The target is ribosomal RNA large subunit methyltransferase H from Eubacteriales.

Target sequence: MRIEILCVGKMKDGYFKAAQKEYLKRLSAFGKVDVVEIPDAPIPDHASEKECIEILRKEGEKLLAGMKKDTYFILLDVKGKDMDSVEFSETIKSLMVSGQSHLTFAIGGSLGVSQEVRNKAHLRLSLSSMTFTHNMTRVILLEQVYRAFSIINNRTYHK

Starting minibinder sequence: SIAALILAHAEGSEDGLLFRVFAEMVAESNGRISREQVERQLRWMAKRFGSDSFDELLERVERS

All structures and binding outcomes here are computed predictions, not measurements.

## Mutant 1

Q: Binder Ser13 hydrogen-bonds to the backbone of target Lys159, Glu24 rests against target Tyr15, and Glu56 has no steady contact. Would changing Ser13 to Glu, Glu24 to Leu and Glu56 to Asp give a stronger or weaker candidate?

A: Far weaker, the prediction suggests. The mutant cannot be placed reliably, so contacts cannot explain the loss. The starting design remains the template, the best design so far, on which changes are made.

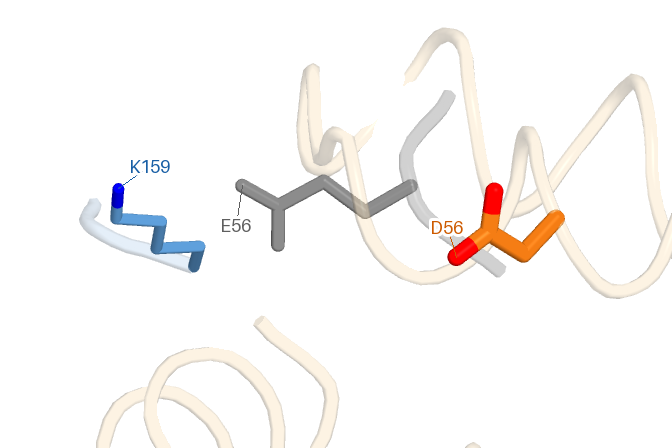
Binder Glu56 to Asp near target Lys159, overlaid on the template's pose, with the old side chain gray, the new orange and the target blue. The close-ups each come from a single predicted structure, whose polar contacts are dashed; only those that persist from model to model count as bonds in the text.

## Mutant 2

Q: Binder Val21 touches target Tyr15, Phe16 and Val139, while Phe49 meets target Glu143, Gln144 and Arg147. Are Val21 to Ile and Phe49 to Met expected to increase affinity?

A: No, a decrease is expected, and the template stays. Ile21 adds target Ala19, but Met49 keeps only Arg147. Losing the broad aromatic ring may outweigh the added packing.

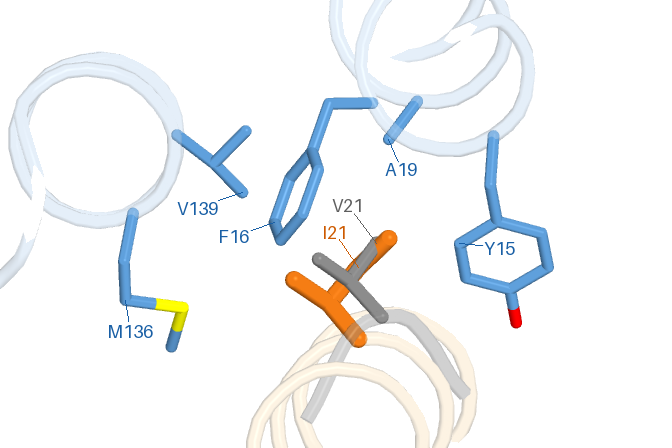
Binder Val21 to Ile, with target Tyr15, Phe16, Ala19 and Val139.

## Mutant 3

Q: Binder Gly50 sits in a loop without steady target contact. Does Gly50 to Arg leave affinity intact?

A: Predicted affinity actually increases, making this the template. Arg50 lies against target Asp84 and Val86 and forms a salt bridge with Asp84. That apparently outweighs binder Arg48's lost hydrogen bonds to the target backbone.

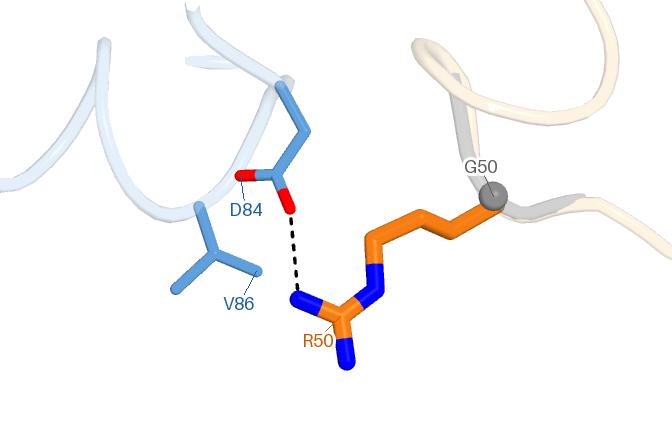
Binder Gly50 to Arg, with target Asp84 and Val86.

## Mutant 4

Q: In binder helix 3, Arg40 has no steady contact, Gln41 touches target Met130 and Phe132, and Arg48 pairs with target Asp82. How does a mutant with Arg40 to Ala, Gln41 to Met and Arg48 to Leu stack up against the template?

A: It is predicted to bind better, and all three changes are kept. Ala40 touches target Met130, and Met41 retains the glutamine's partners. Leu48 trades the salt bridge for contact with target Leu127 and Gln144, keeping its backbone bonding to target Ser85. Nonpolar side chains probably suit this largely hydrophobic patch, though no single change can be credited.

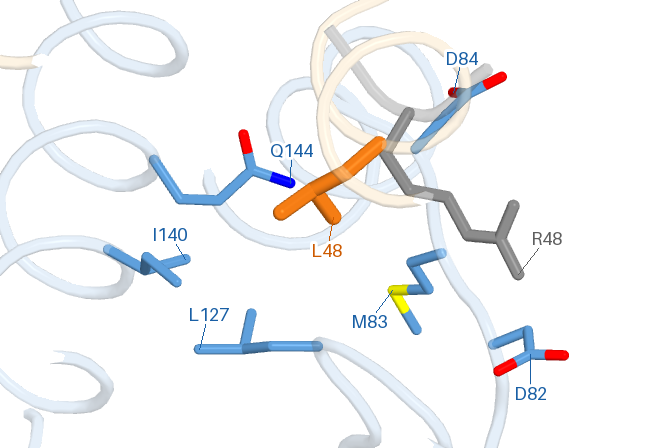
Binder Arg48 to Leu, with target Asp82, Leu127 and Gln144.

## Mutant 5

Q: In binder helix 2, Leu18 touches target Glu143 and Met25 touches target Met136. Would Leu18 to Phe with Met25 to Phe make a stronger or weaker candidate?

A: Stronger, by prediction, and both carry forward. Phe18 spans target Met136, Val139, Ile140 and Glu143, while Phe25 meets target Phe132, Thr133 and Met136. Together the rings seem to cover this nonpolar surface better, although binder Glu28 loses target Tyr15.

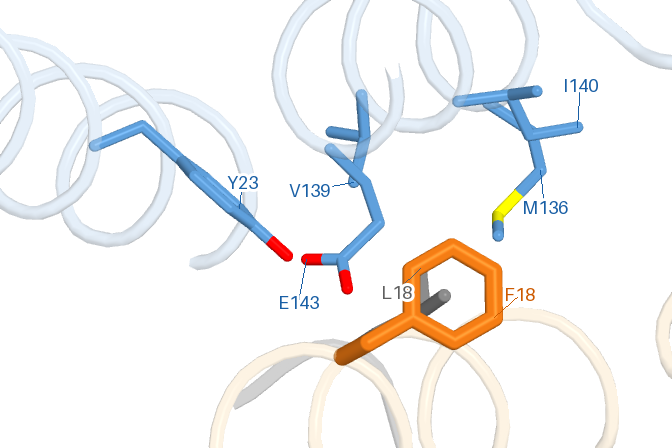
Binder Leu18 to Phe, with target Met136, Val139, Ile140 and Glu143.

## Mutant 6

Q: Binder Asp52, in helix 4, has no steady target contact. Is Asp52 to Glu expected to increase affinity?

A: No, little change is expected, so Asp52 stays. Glutamate keeps the charge, and its extra length finds no lasting partner.

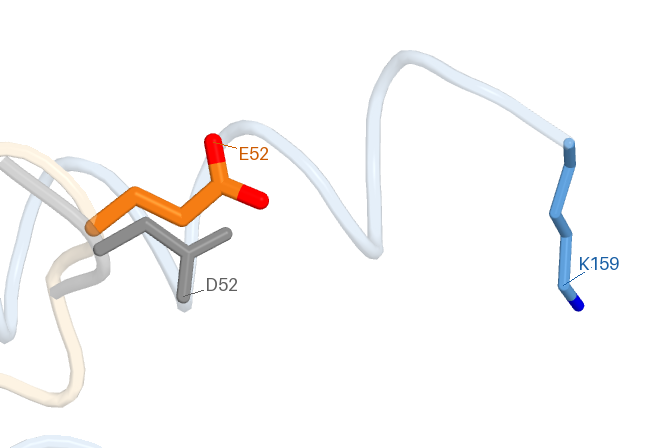
Binder Asp52 to Glu, with target Lys159.

## Mutant 7

Q: Binder Phe18 and Phe25 cover the patch around target Met136. Do Phe18 to Arg and Phe25 to Ile leave affinity intact?

A: No, predicted affinity drops sharply, and both rings stay. No reliable binding pose emerges. Placing a charge against nonpolar residues while shrinking nearby packing is a plausible cause.

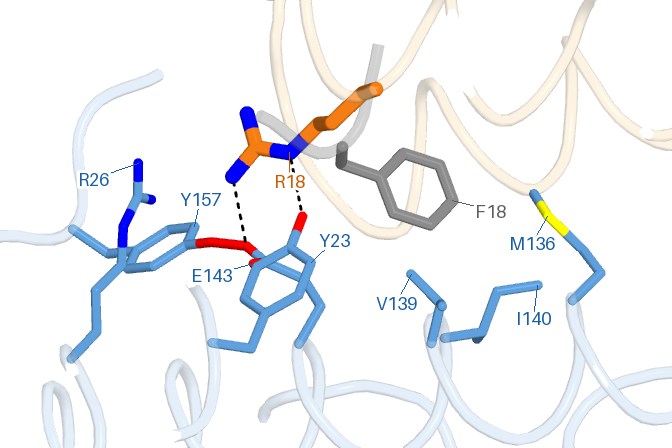
Binder Phe18 to Arg, with target Met136, Val139, Ile140 and Glu143.

## Mutant 8

Q: Binder Leu17 touches target Ala19, Glu22, Tyr23 and Arg26, while binder Ser53 has no steady contact. How does Leu17 to Val with Ser53 to Glu compare with the template?

A: It falls behind in predicted binding and is dropped. Val17 loses target Glu22 and Arg26, Glu53 touches target Lys159, and binder Asp15 switches its salt bridge from target Arg147 to Arg26. Valine's shorter reach may contribute to the loss.

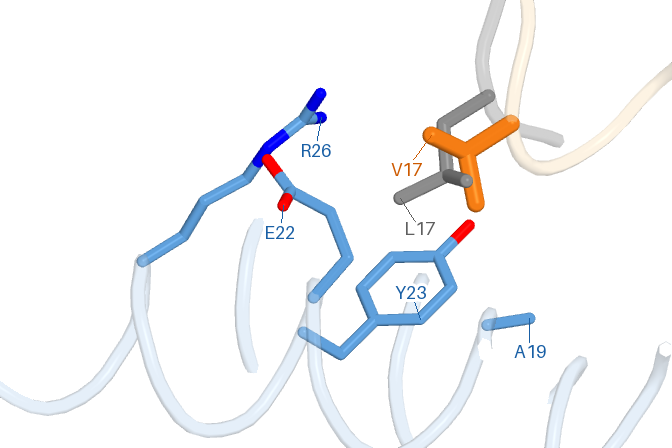
Binder Leu17 to Val, with target Ala19, Glu22, Tyr23 and Arg26.

## Mutant 9

Q: Binder Glu28 lies near the like charge of target Asp13, and Met41 touches target Met130 and Phe132. Would Glu28 to Trp with Met41 to Leu be stronger or weaker?

A: Weaker, as modelled, so neither is kept. Trp28 meets target Thr133, while Leu41 exchanges target Met130 for Thr131. Branched leucine may fit less well than flexible methionine, or tryptophan may be too bulky.

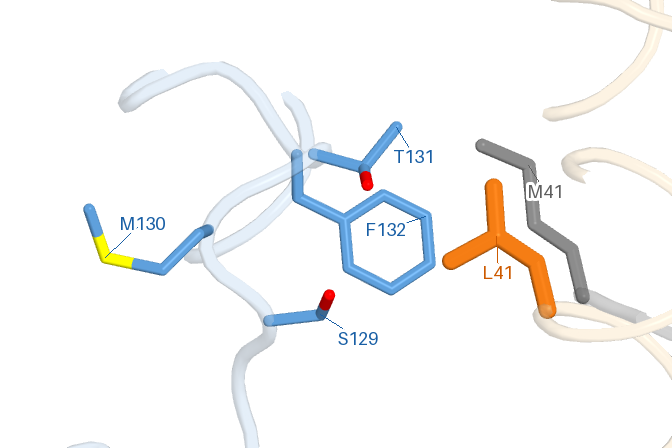
Binder Met41 to Leu, with target Met130, Thr131 and Phe132.

## Mutant 10

Q: Binder Ser51, in a loop, only grazes target Arg147. Is Ser51 to Trp expected to increase affinity?

A: Yes, an increase is expected, and Trp51 joins the template. It lies against target Arg147, His158 and Lys159, whose side chains probably welcome a broad aromatic face. Binder Asp15 also leaves target Arg147 and the like-charged Glu143 for target Arg26 and His158, which may contribute.

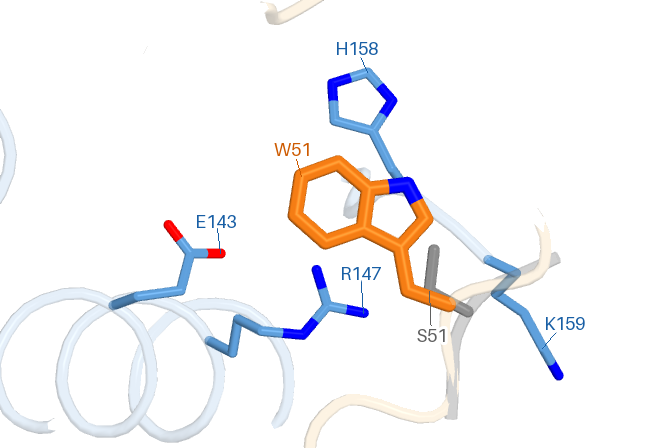
Binder Ser51 to Trp, with target Arg147, His158 and Lys159.

## Mutant 11

Q: Binder Arg20 brushes target Tyr15, and Glu28 still sits near target Asp13. Do Arg20 to Ala and Glu28 to Gln leave affinity intact?

A: Predicted affinity in fact rises, and both are kept. The Ala20 backbone hydrogen-bonds to Tyr15, which binder Val21 now touches too, and Gln28 hydrogen-bonds to Asp13. Relieved charge repulsion and a closer fit at Tyr15 may both help.

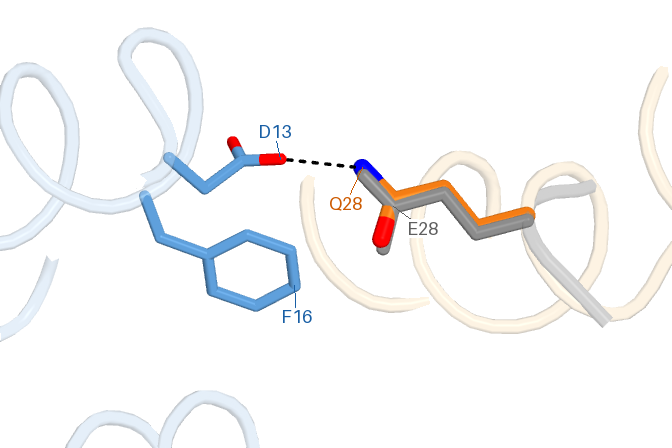
Binder Glu28 to Gln, with target Asp13 and Phe16.

## Mutant 12

Q: Binder Gln28 hydrogen-bonds to target Asp13. How does Gln28 to Met stack up against the template?

A: Roughly level in predicted binding, so Gln28 stays. Met28 leans on target Phe16 instead, suggesting that nonpolar contact can replace the hydrogen bond.

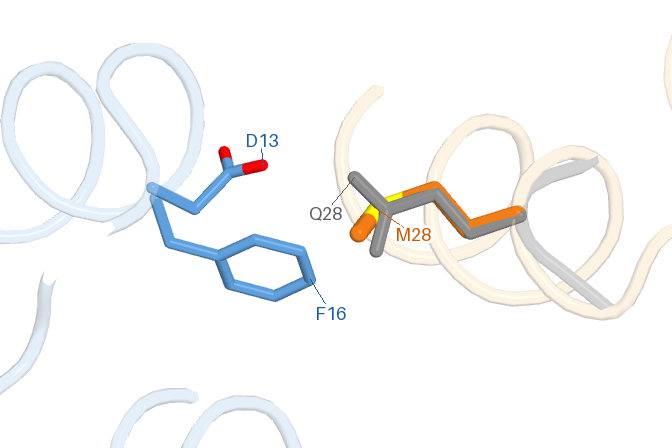
Binder Gln28 to Met, with target Asp13 and Phe16.

## Mutant 13

Q: Binder Glu14, in a loop, touches target His158. Would Glu14 to His make a stronger or weaker candidate?

A: Neither; it is predicted to be equivalent, and the template stands. His14 has no steady partner, so the original contact probably matters little.

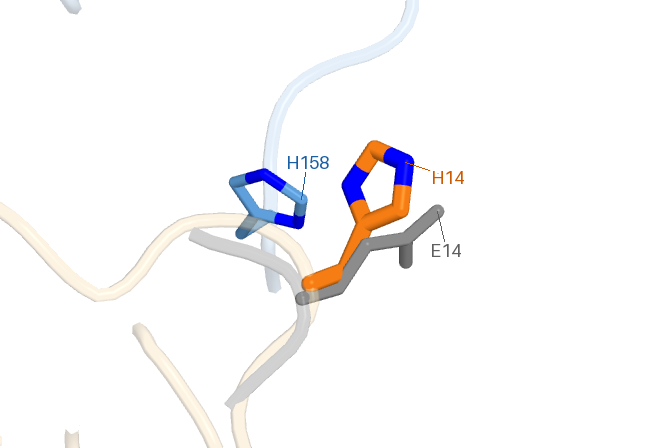
Binder Glu14 to His, with target His158.

## Mutant 14

Q: Binder Leu17 touches target Glu22, Tyr23 and Arg26, while Gln28 bonds to target Asp13. Are Leu17 to Trp and Gln28 to Asn expected to increase affinity?

A: No, a large decrease is expected, and neither is kept. Trp17 adds target Ala19, but Asn28 scarcely reaches Asp13, and binder Met45 loses target Phe132. Since Met28 manages without the Asp13 bond, the bulky Trp17 may be disturbing the fit, though it is not tested alone.

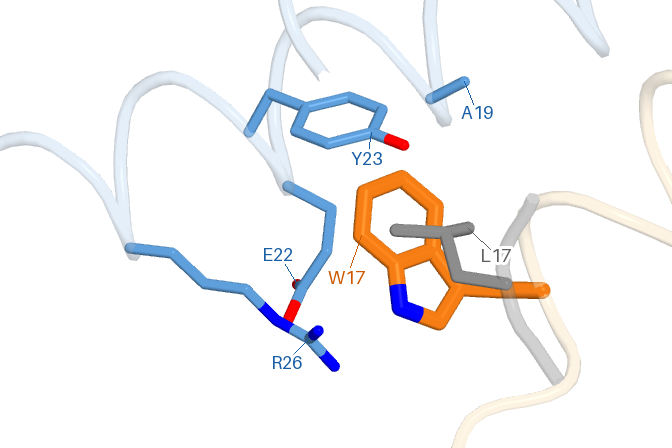
Binder Leu17 to Trp, with target Ala19, Glu22, Tyr23 and Arg26.

## Mutant 15

Q: Binder Phe25 rests on target Phe132, Thr133 and Met136. Does Phe25 to Val leave affinity intact?

A: No, predicted affinity drops, so Phe25 stays. Val25 touches target Phe16 and Met136 but misses Phe132 and Thr133, and binder Val21 loses Met136. Valine seems too small for this space.

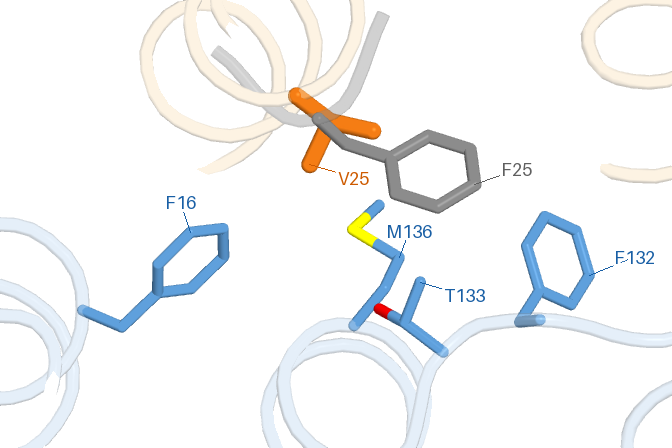
Binder Phe25 to Val, with target Phe16, Phe132, Thr133 and Met136.

## Mutant 16

Q: Binder Phe49 touches target Glu143, Gln144 and Arg147, and its backbone hydrogen-bonds to Arg147. How does Phe49 to Tyr compare with the template?

A: It trails in predicted binding and is dropped. Tyr49 keeps the same neighbours but loses the hydrogen bond, perhaps because fitting its hydroxyl shifts the residue.

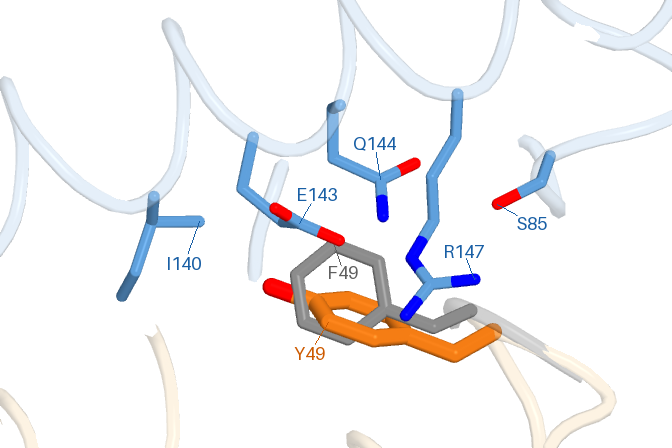
Binder Phe49 to Tyr, with target Glu143, Gln144 and Arg147.

## What the predictions favor

The best design is mutant 11, predicted to bind far better than the start. It carries Leu18 to Phe, Arg20 to Ala, Met25 to Phe, Glu28 to Gln, Arg40 to Ala, Gln41 to Met, Arg48 to Leu, Gly50 to Arg and Ser51 to Trp.

Final sequence: SIAALILAHAEGSEDGLFFAVFAEFVAQSNGRISREQVEAMLRWMAKLFRWDSFDELLERVERS

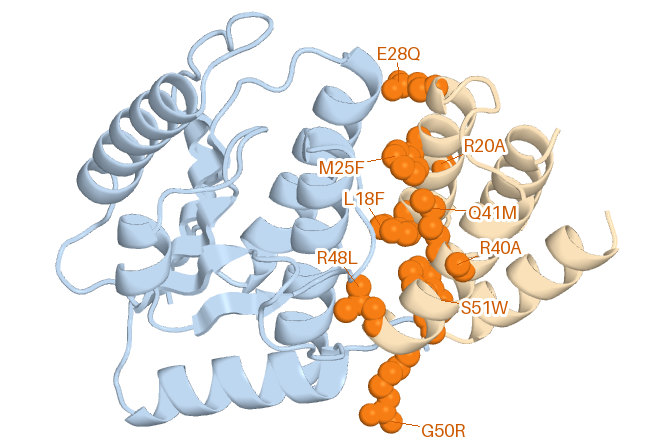
The final complex, with the target pale blue, the binder pale orange and changed side chains as orange spheres.

The predictions favor a hydrophobic face on binder helices 2 and 3. Phe18 and Phe25 cover the patch around target Met136, Phe49 lies by target Gln144, and a medium-sized Leu17 meets target Tyr23. Binder Ala40, Met41 and Leu48 are favored as a group.

At the edges, they favor a positive residue at binder position 50 for target Asp84 and a large aromatic at 51 for target Arg147, His158 and Lys159. A small residue at 20 is favored together with uncharged Gln at 28, where Met serves equally well.

They disfavor Val at binder position 25 and Tyr at 49. Arg at 18, Val or Trp at 17, and Met at 49 also look best avoided, although each appears only alongside another change.